A nanobody against an L,D-transpeptidase domain from Acetobacteraceae

A tryptophan on a helix marked this site on the target, an L,D-TPase catalytic domain-containing protein from Acetobacteraceae. A phenylalanine and an aspartate shared its helix, and a β-strand ran nearby. All structures and outcomes here were computed, and experiments might show different effects on binding.

The target sequence: MANLFEEFTASIGSIAMYFEEVAARVDKNPVSNPPTEGDWIVVSEDRHVIVLYKDGAIVKTITSFSTGGTWHGKPHPTPTGKGFKVIQKDADHESSLYKNPKTGRPAKMPLYVQFAPAVGFHVGDPGTASHGCIHLTQSDAQFVFDWSHVGTTHVWVIPRQQQHKKDAKDE

The starting nanobody, numbered sequentially rather than by an antibody scheme: DVQLVESGGGLVQPGGSLRLSCAASESITSSDTLAWYRQGPGEQRELVAVIFKTGTIHYADSVKGRFTISRDNAKNMVYLLMSNLRPEDTAVYYCNRNFNTPWGQGTQVTVSS

At the outset, the binder's Arg45 and Leu47 made backbone hydrogen bonds to the target's strand at Ile58. Binder Phe52 lay across target Phe143, Asp146 and Trp147, with binder His58 also against Phe143.

The first step changed valine 50 to leucine, arginine 97 to leucine and phenylalanine 99 to lysine, and predicted affinity was higher. The binder shifted, and its Leu47 left the target's Phe143. Position 50 traded a light touch on Phe143 for one on Trp147, while Leu97 grazed target Lys54, where arginine had held nothing steadily. Phe99 had rested against Lys54 and Trp147, whereas Lys99 brushed the target's Asp39, Lys54 and Thr152. No single change could take the credit, and all three were carried forward.

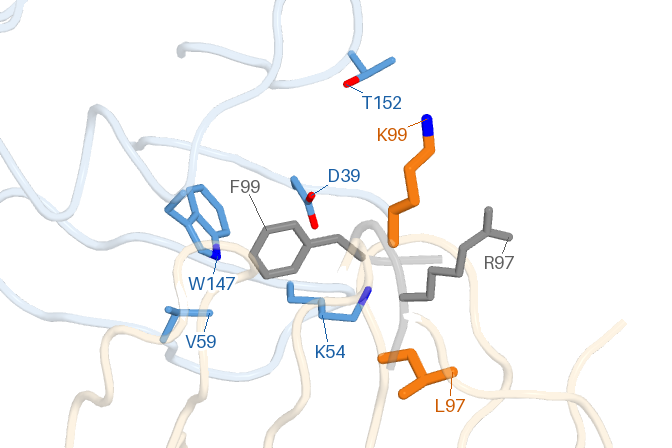
Phenylalanine 99 to lysine and arginine 97 to leucine near target Asp39, Lys54 and Trp147, with old side chains gray, new ones orange and target residues blue. The close-ups each come from a single predicted structure, whose polar contacts are dashed; only those that persist from model to model count as bonds in the text.

Changing leucine 97 to aspartate, in CDR3, left predicted affinity about the same. A glancing contact with target Lys54 became a backbone hydrogen bond, which needs no particular side chain. Binder Asp32 gained a hydrogen bond to target His149, and binder Glu43 lost contact with target Arg25. Leucine stayed.

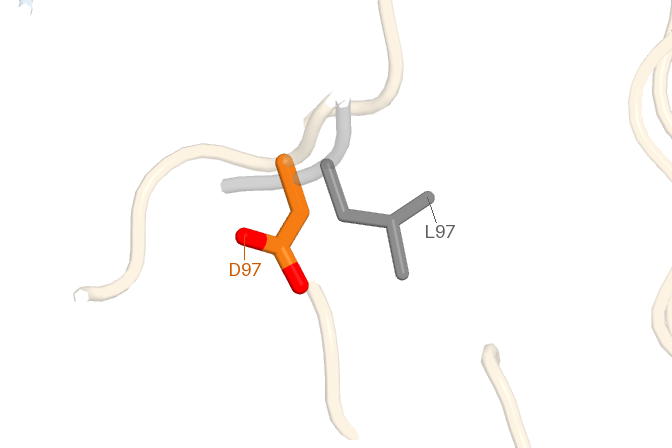
Leucine 97 to aspartate, with no target residue near enough to draw.

With histidine 58 changed to tyrosine, in CDR2, the design outperformed the best so far in silico. Both rings lay against the target's Phe143, but the larger tyrosine may have covered it better. Binder Leu97 also gained a backbone hydrogen bond to target Lys54, while Glu43 lost its salt bridge to target Arg25. Tyr58 was kept.

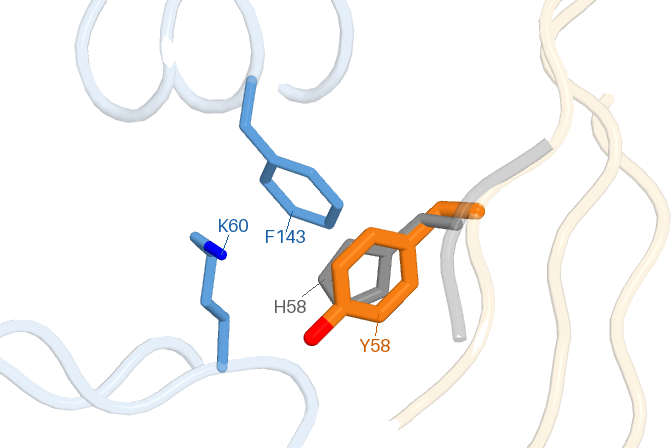
Histidine 58 to tyrosine beside target Lys60 and Phe143.

The next step changed threonine 54 to serine, tyrosine 58 to histidine and leucine 97 to arginine, and the design was predicted to bind far worse. Neither residue at binder position 54 engaged the target steadily, His58 still met Phe143, and Arg97 kept the backbone bond to target Lys54. Binder Asn96 gained contact with that lysine, but Gln44 lost its hydrogen bond to target Asn29. Giving up the tyrosine probably contributed, though the changes could not be separated.

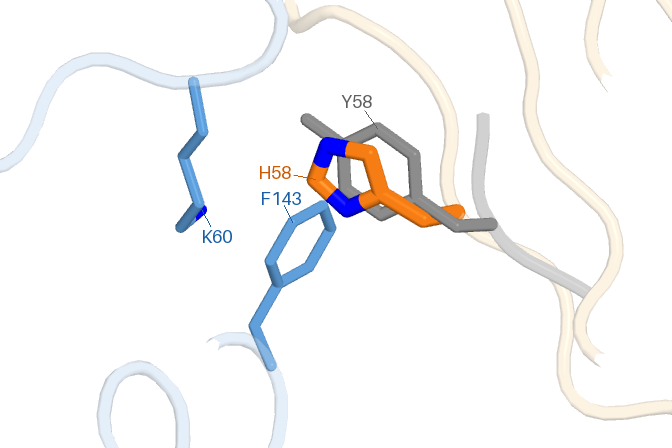
Tyrosine 58 to histidine beside target Lys60 and Phe143.

Phenylalanine 52 to tyrosine made the design less likely to bind, by the model. The phenylalanine in CDR2 had spanned the target's Phe143, Asp146 and Trp147, while tyrosine kept only Asp146. The added hydroxyl seemed to fit poorly there, displacing the ring from both aromatic partners. Phe52 remained.

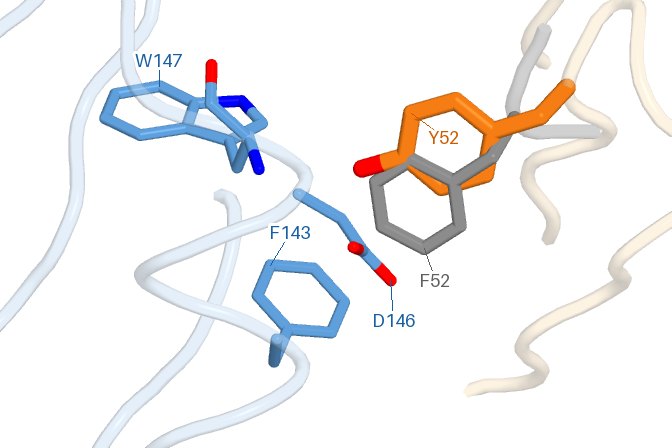
Phenylalanine 52 to tyrosine, with target Phe143, Asp146 and Trp147.

Changing leucine 50 to methionine, phenylalanine 52 to threonine and leucine 97 to isoleucine gave a design far inferior by the score. Met50 settled against the target's Phe143 and Trp147, where leucine had only skimmed Trp147, but the small Thr52 retained just a faint contact with Asp146. Ile97 lost the backbone bond to target Lys54, and binder Asn98 made one instead. Tyr58 gained a hydrogen bond to Asp146. The missing ring at 52 was the likeliest cause, and the gains did not offset the loss.

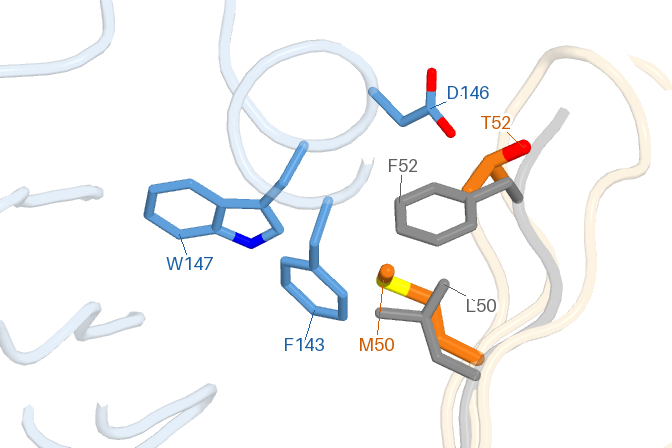
Phenylalanine 52 to threonine and leucine 50 to methionine, with target Phe143, Asp146 and Trp147.

Leucine 97 to tryptophan performed about as well in silico as the best design so far. The backbone bond to target Lys54 gave way to a marginal contact, and the big indole found no surface to cover. It was not adopted.

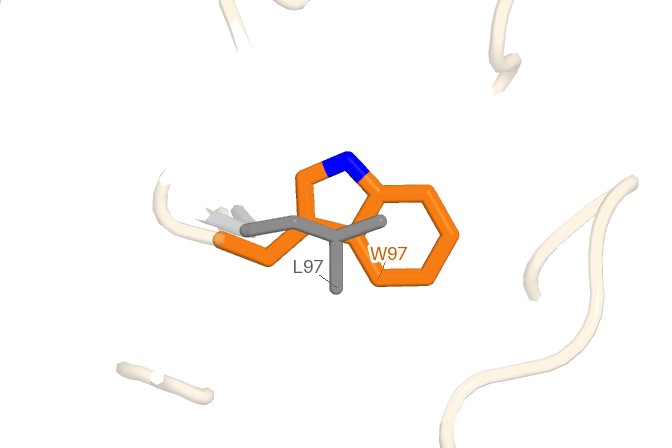
Leucine 97 to tryptophan, with no target residue close enough to show.

Leucine 97 to tyrosine was about level with the best design so far by the score. Tyr97 had no lasting contact with the target, so the leucine's backbone bond to Lys54 was apparently dispensable. Leu97 was retained.

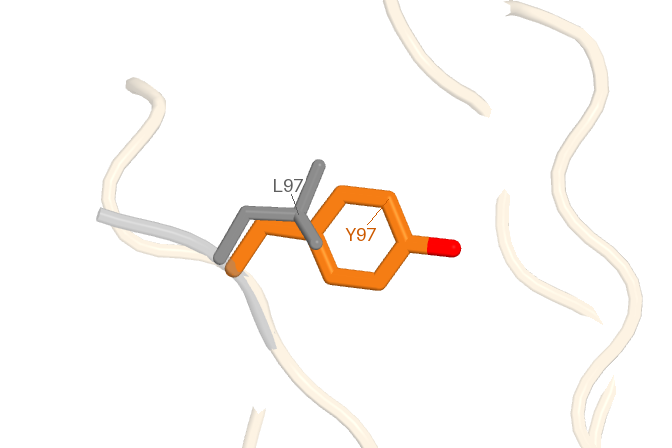
Leucine 97 to tyrosine, with no target residue within drawing range.

When tyrosine 58 went to histidine, leucine 97 to arginine and lysine 99 to phenylalanine, predicted affinity was much lower. His58 stayed against the target's Phe143, but positions 97 and 99 both let go of target Lys54 and found no other steady partner. Binder Trp103 also came away from target Ala57. These three reversions undid most of the changes accepted so far, and their separate costs were unresolved.

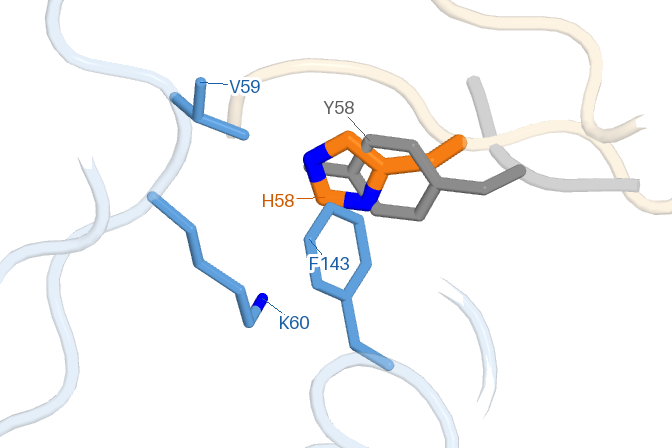
Tyrosine 58 to histidine, with target Val59, Lys60 and Phe143.

Leucine 97 to methionine made no real difference to predicted binding. Methionine only grazed target Lys54 in place of the backbone bond, and leucine stayed. Acidic, aromatic and flexible side chains had now all been tolerated here, suggesting that this one contributed little to the interface.

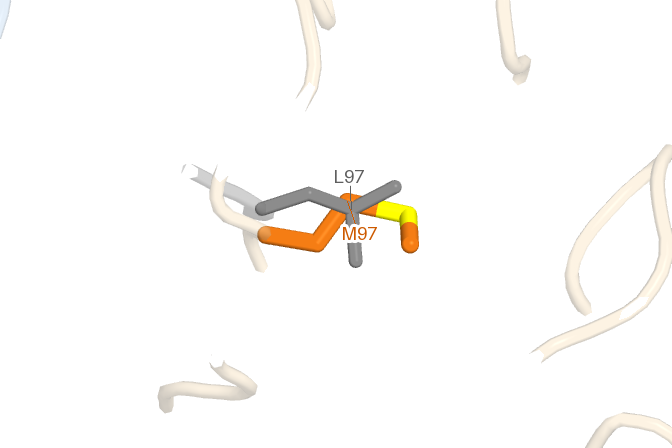
Leucine 97 to methionine, with no target residue near enough to appear.

Tyrosine 58 to leucine underperformed by a wide margin in silico. Leucine still reached the target's Phe143, but the binder moved. Its Gln44, Leu97 and Trp103 lost contacts with the target's Ile58, Lys54 and Ala57, respectively, while its Asn96 and Asn98 picked up Lys54 and its Lys99 met Thr152. Hydrophobic contact alone seemed insufficient. Since histidine had also done less well, the tyrosine's size, flat ring and hydroxyl may have mattered together.

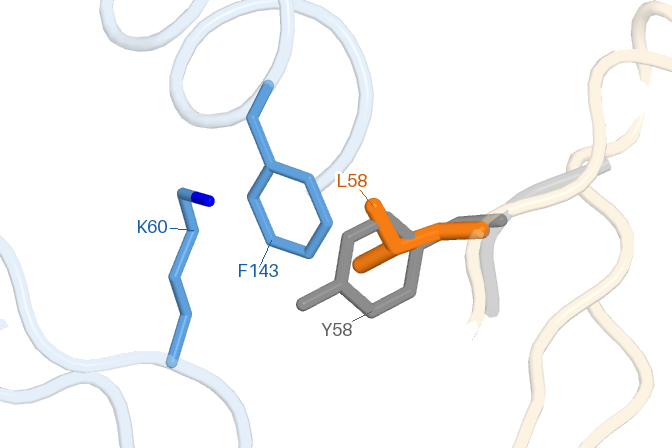
Tyrosine 58 to leucine beside target Lys60 and Phe143.

A step changing leucine 50 to arginine, tyrosine 58 to asparagine and asparagine 96 to glutamate left the design far less likely to bind, by the model. The old residues had touched the target's Trp147, Phe143 and Lys54, respectively, but the variant could not be placed reliably, so its contacts were unknown. Putting a charge beside the aromatic patch while removing a ring from it was a plausible cause.

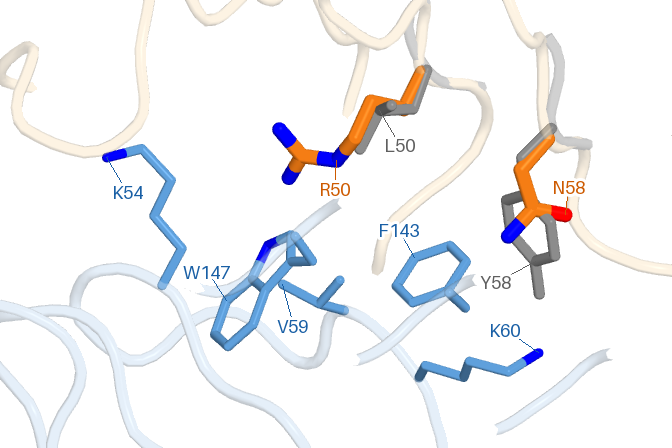
Tyrosine 58 to asparagine and leucine 50 to arginine, laid onto the earlier pose near target Lys60, Phe143 and Trp147.

Threonine 33 to asparagine, in CDR1, was superior by the score. Threonine had made no consistent contact, whereas asparagine hydrogen-bonded to the backbone of the target's Trp147, presumably because its amide reached farther. Binder Asn96 and Trp103 also closed against target Lys54, and Trp103 gained a hydrogen bond to target Asp55. This became the best design so far.

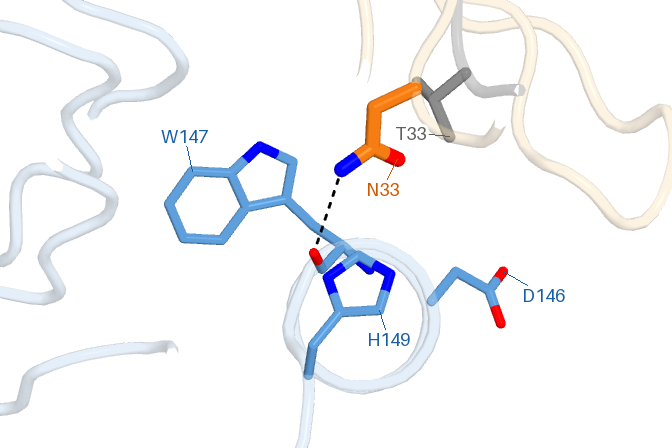
Threonine 33 to asparagine, with target Asp146, Trp147 and His149.

Lysine 99 to phenylalanine, made alone, was predicted to bind much worse. Lys99 had rested against the target's Thr152, and without it the model found no dependable arrangement for the complex. A flexible, positive side chain may have suited this polar spot near target Asp39, although no salt bridge was seen. Phenylalanine had been accommodated in the starting design, so its cost probably depended on the surrounding changes. Lysine stayed.

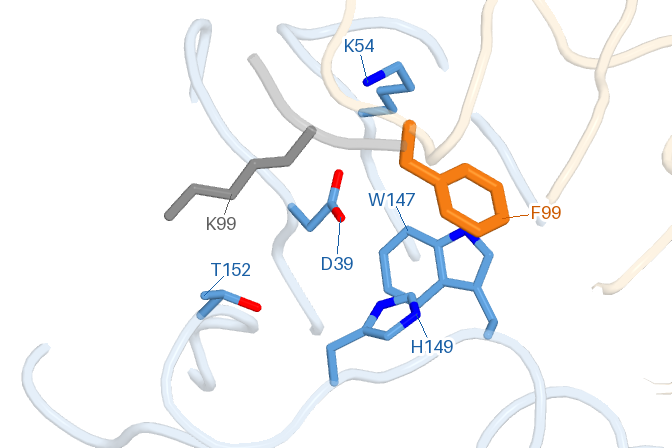
Lysine 99 to phenylalanine, overlaid on the earlier pose near target Asp39, Lys54 and Thr152.

Predicted affinity was far lower after changing phenylalanine 52 to isoleucine. The ring had covered the target's Phe143, Asp146 and Trp147, while the variant's placement was too uncertain to read. Isoleucine is hydrophobic but short and branched, and together with the tyrosine result this pointed to a need for a flat, wholly nonpolar ring. The change was dropped.

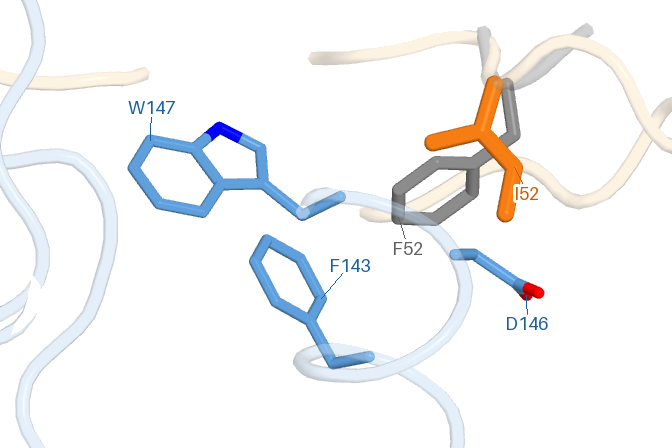
Phenylalanine 52 to isoleucine, set on the earlier pose with target Phe143, Asp146 and Trp147.

Threonine 54 to arginine, in CDR2, left the design about as likely to bind, by the model. Threonine had no steady partner, and arginine lay against the target's Asp146 and formed a salt bridge with it. An ion pair at the rim of an interface often gains little over staying hydrated, which may explain the result. Thr54 was kept.

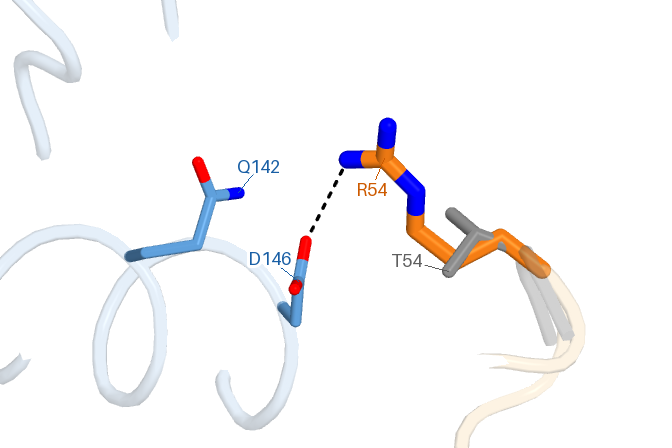
Threonine 54 to arginine, with target Gln142 and Asp146.

Changing asparagine 33 to proline, phenylalanine 52 to proline and lysine 99 to phenylalanine produced a design that underperformed greatly in silico and had no trustworthy docking position. Proline could supply neither Asn33's hydrogen bond to the backbone of target Trp147 nor Phe52's cover of the helix, and it may have distorted both loops. Replacing Lys99, which touched target Thr152, had already been costly alone.

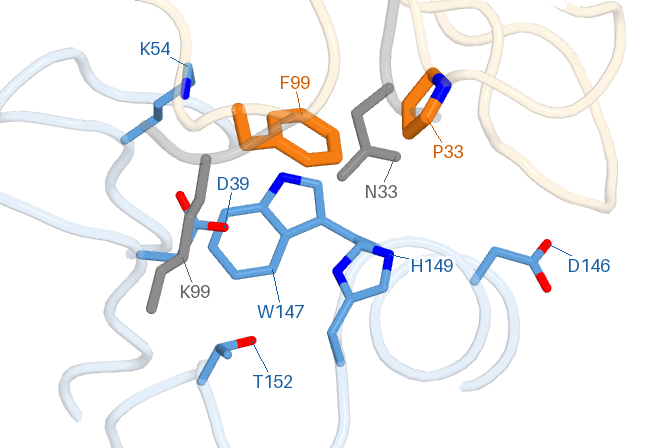
Lysine 99 to phenylalanine and asparagine 33 to proline, superposed on the earlier pose near target Asp39, Trp147 and Thr152.

The best design overall carried Asn33, Leu50, Tyr58, Leu97 and Lys99. It was predicted to bind far better than the starting nanobody, with a confidently modelled interface.

Its sequence: DVQLVESGGGLVQPGGSLRLSCAASESITSSDNLAWYRQGPGEQRELVALIFKTGTIYYADSVKGRFTISRDNAKNMVYLLMSNLRPEDTAVYYCNLNKNTPWGQGTQVTVSS

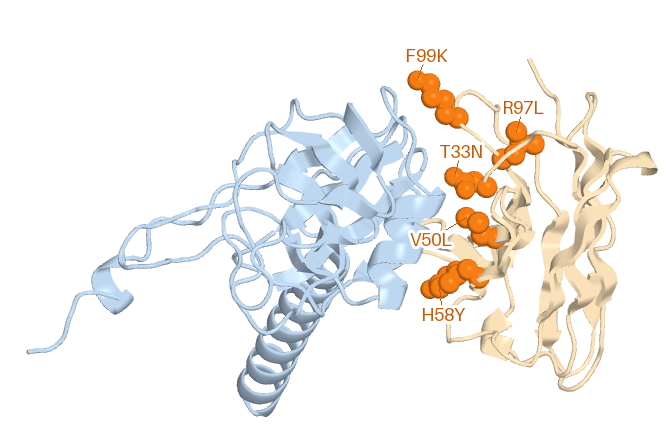
The final complex, with the target pale blue, the binder pale orange and side chains that differ from the start as orange spheres.

For this target, the predictions favored two aromatic binder residues against the helix. Position 52 needed phenylalanine, spanning the target's Phe143, Asp146 and Trp147. Position 58 did best as tyrosine, which in the final model lay against Phe143 and hydrogen-bonded to target Lys60. Beside these, the model preferred asparagine at 33 to reach the backbone of Trp147, and lysine at 99 near target Thr152. The framework held the other side, with Arg45 and Leu47 bonded to the backbone of target Ile58, and Tyr37, Gln44 and Trp103 around them, though none of these was varied.

Binder position 97 accepted very different side chains, a salt bridge from position 54 brought no predicted gain, and leucine at 50 was never tested alone. The predictions argued against tyrosine or isoleucine at 52, histidine or leucine at 58, and phenylalanine at 99. Above all, they favored keeping the two rings in place and adding well-fitted polar contacts around them.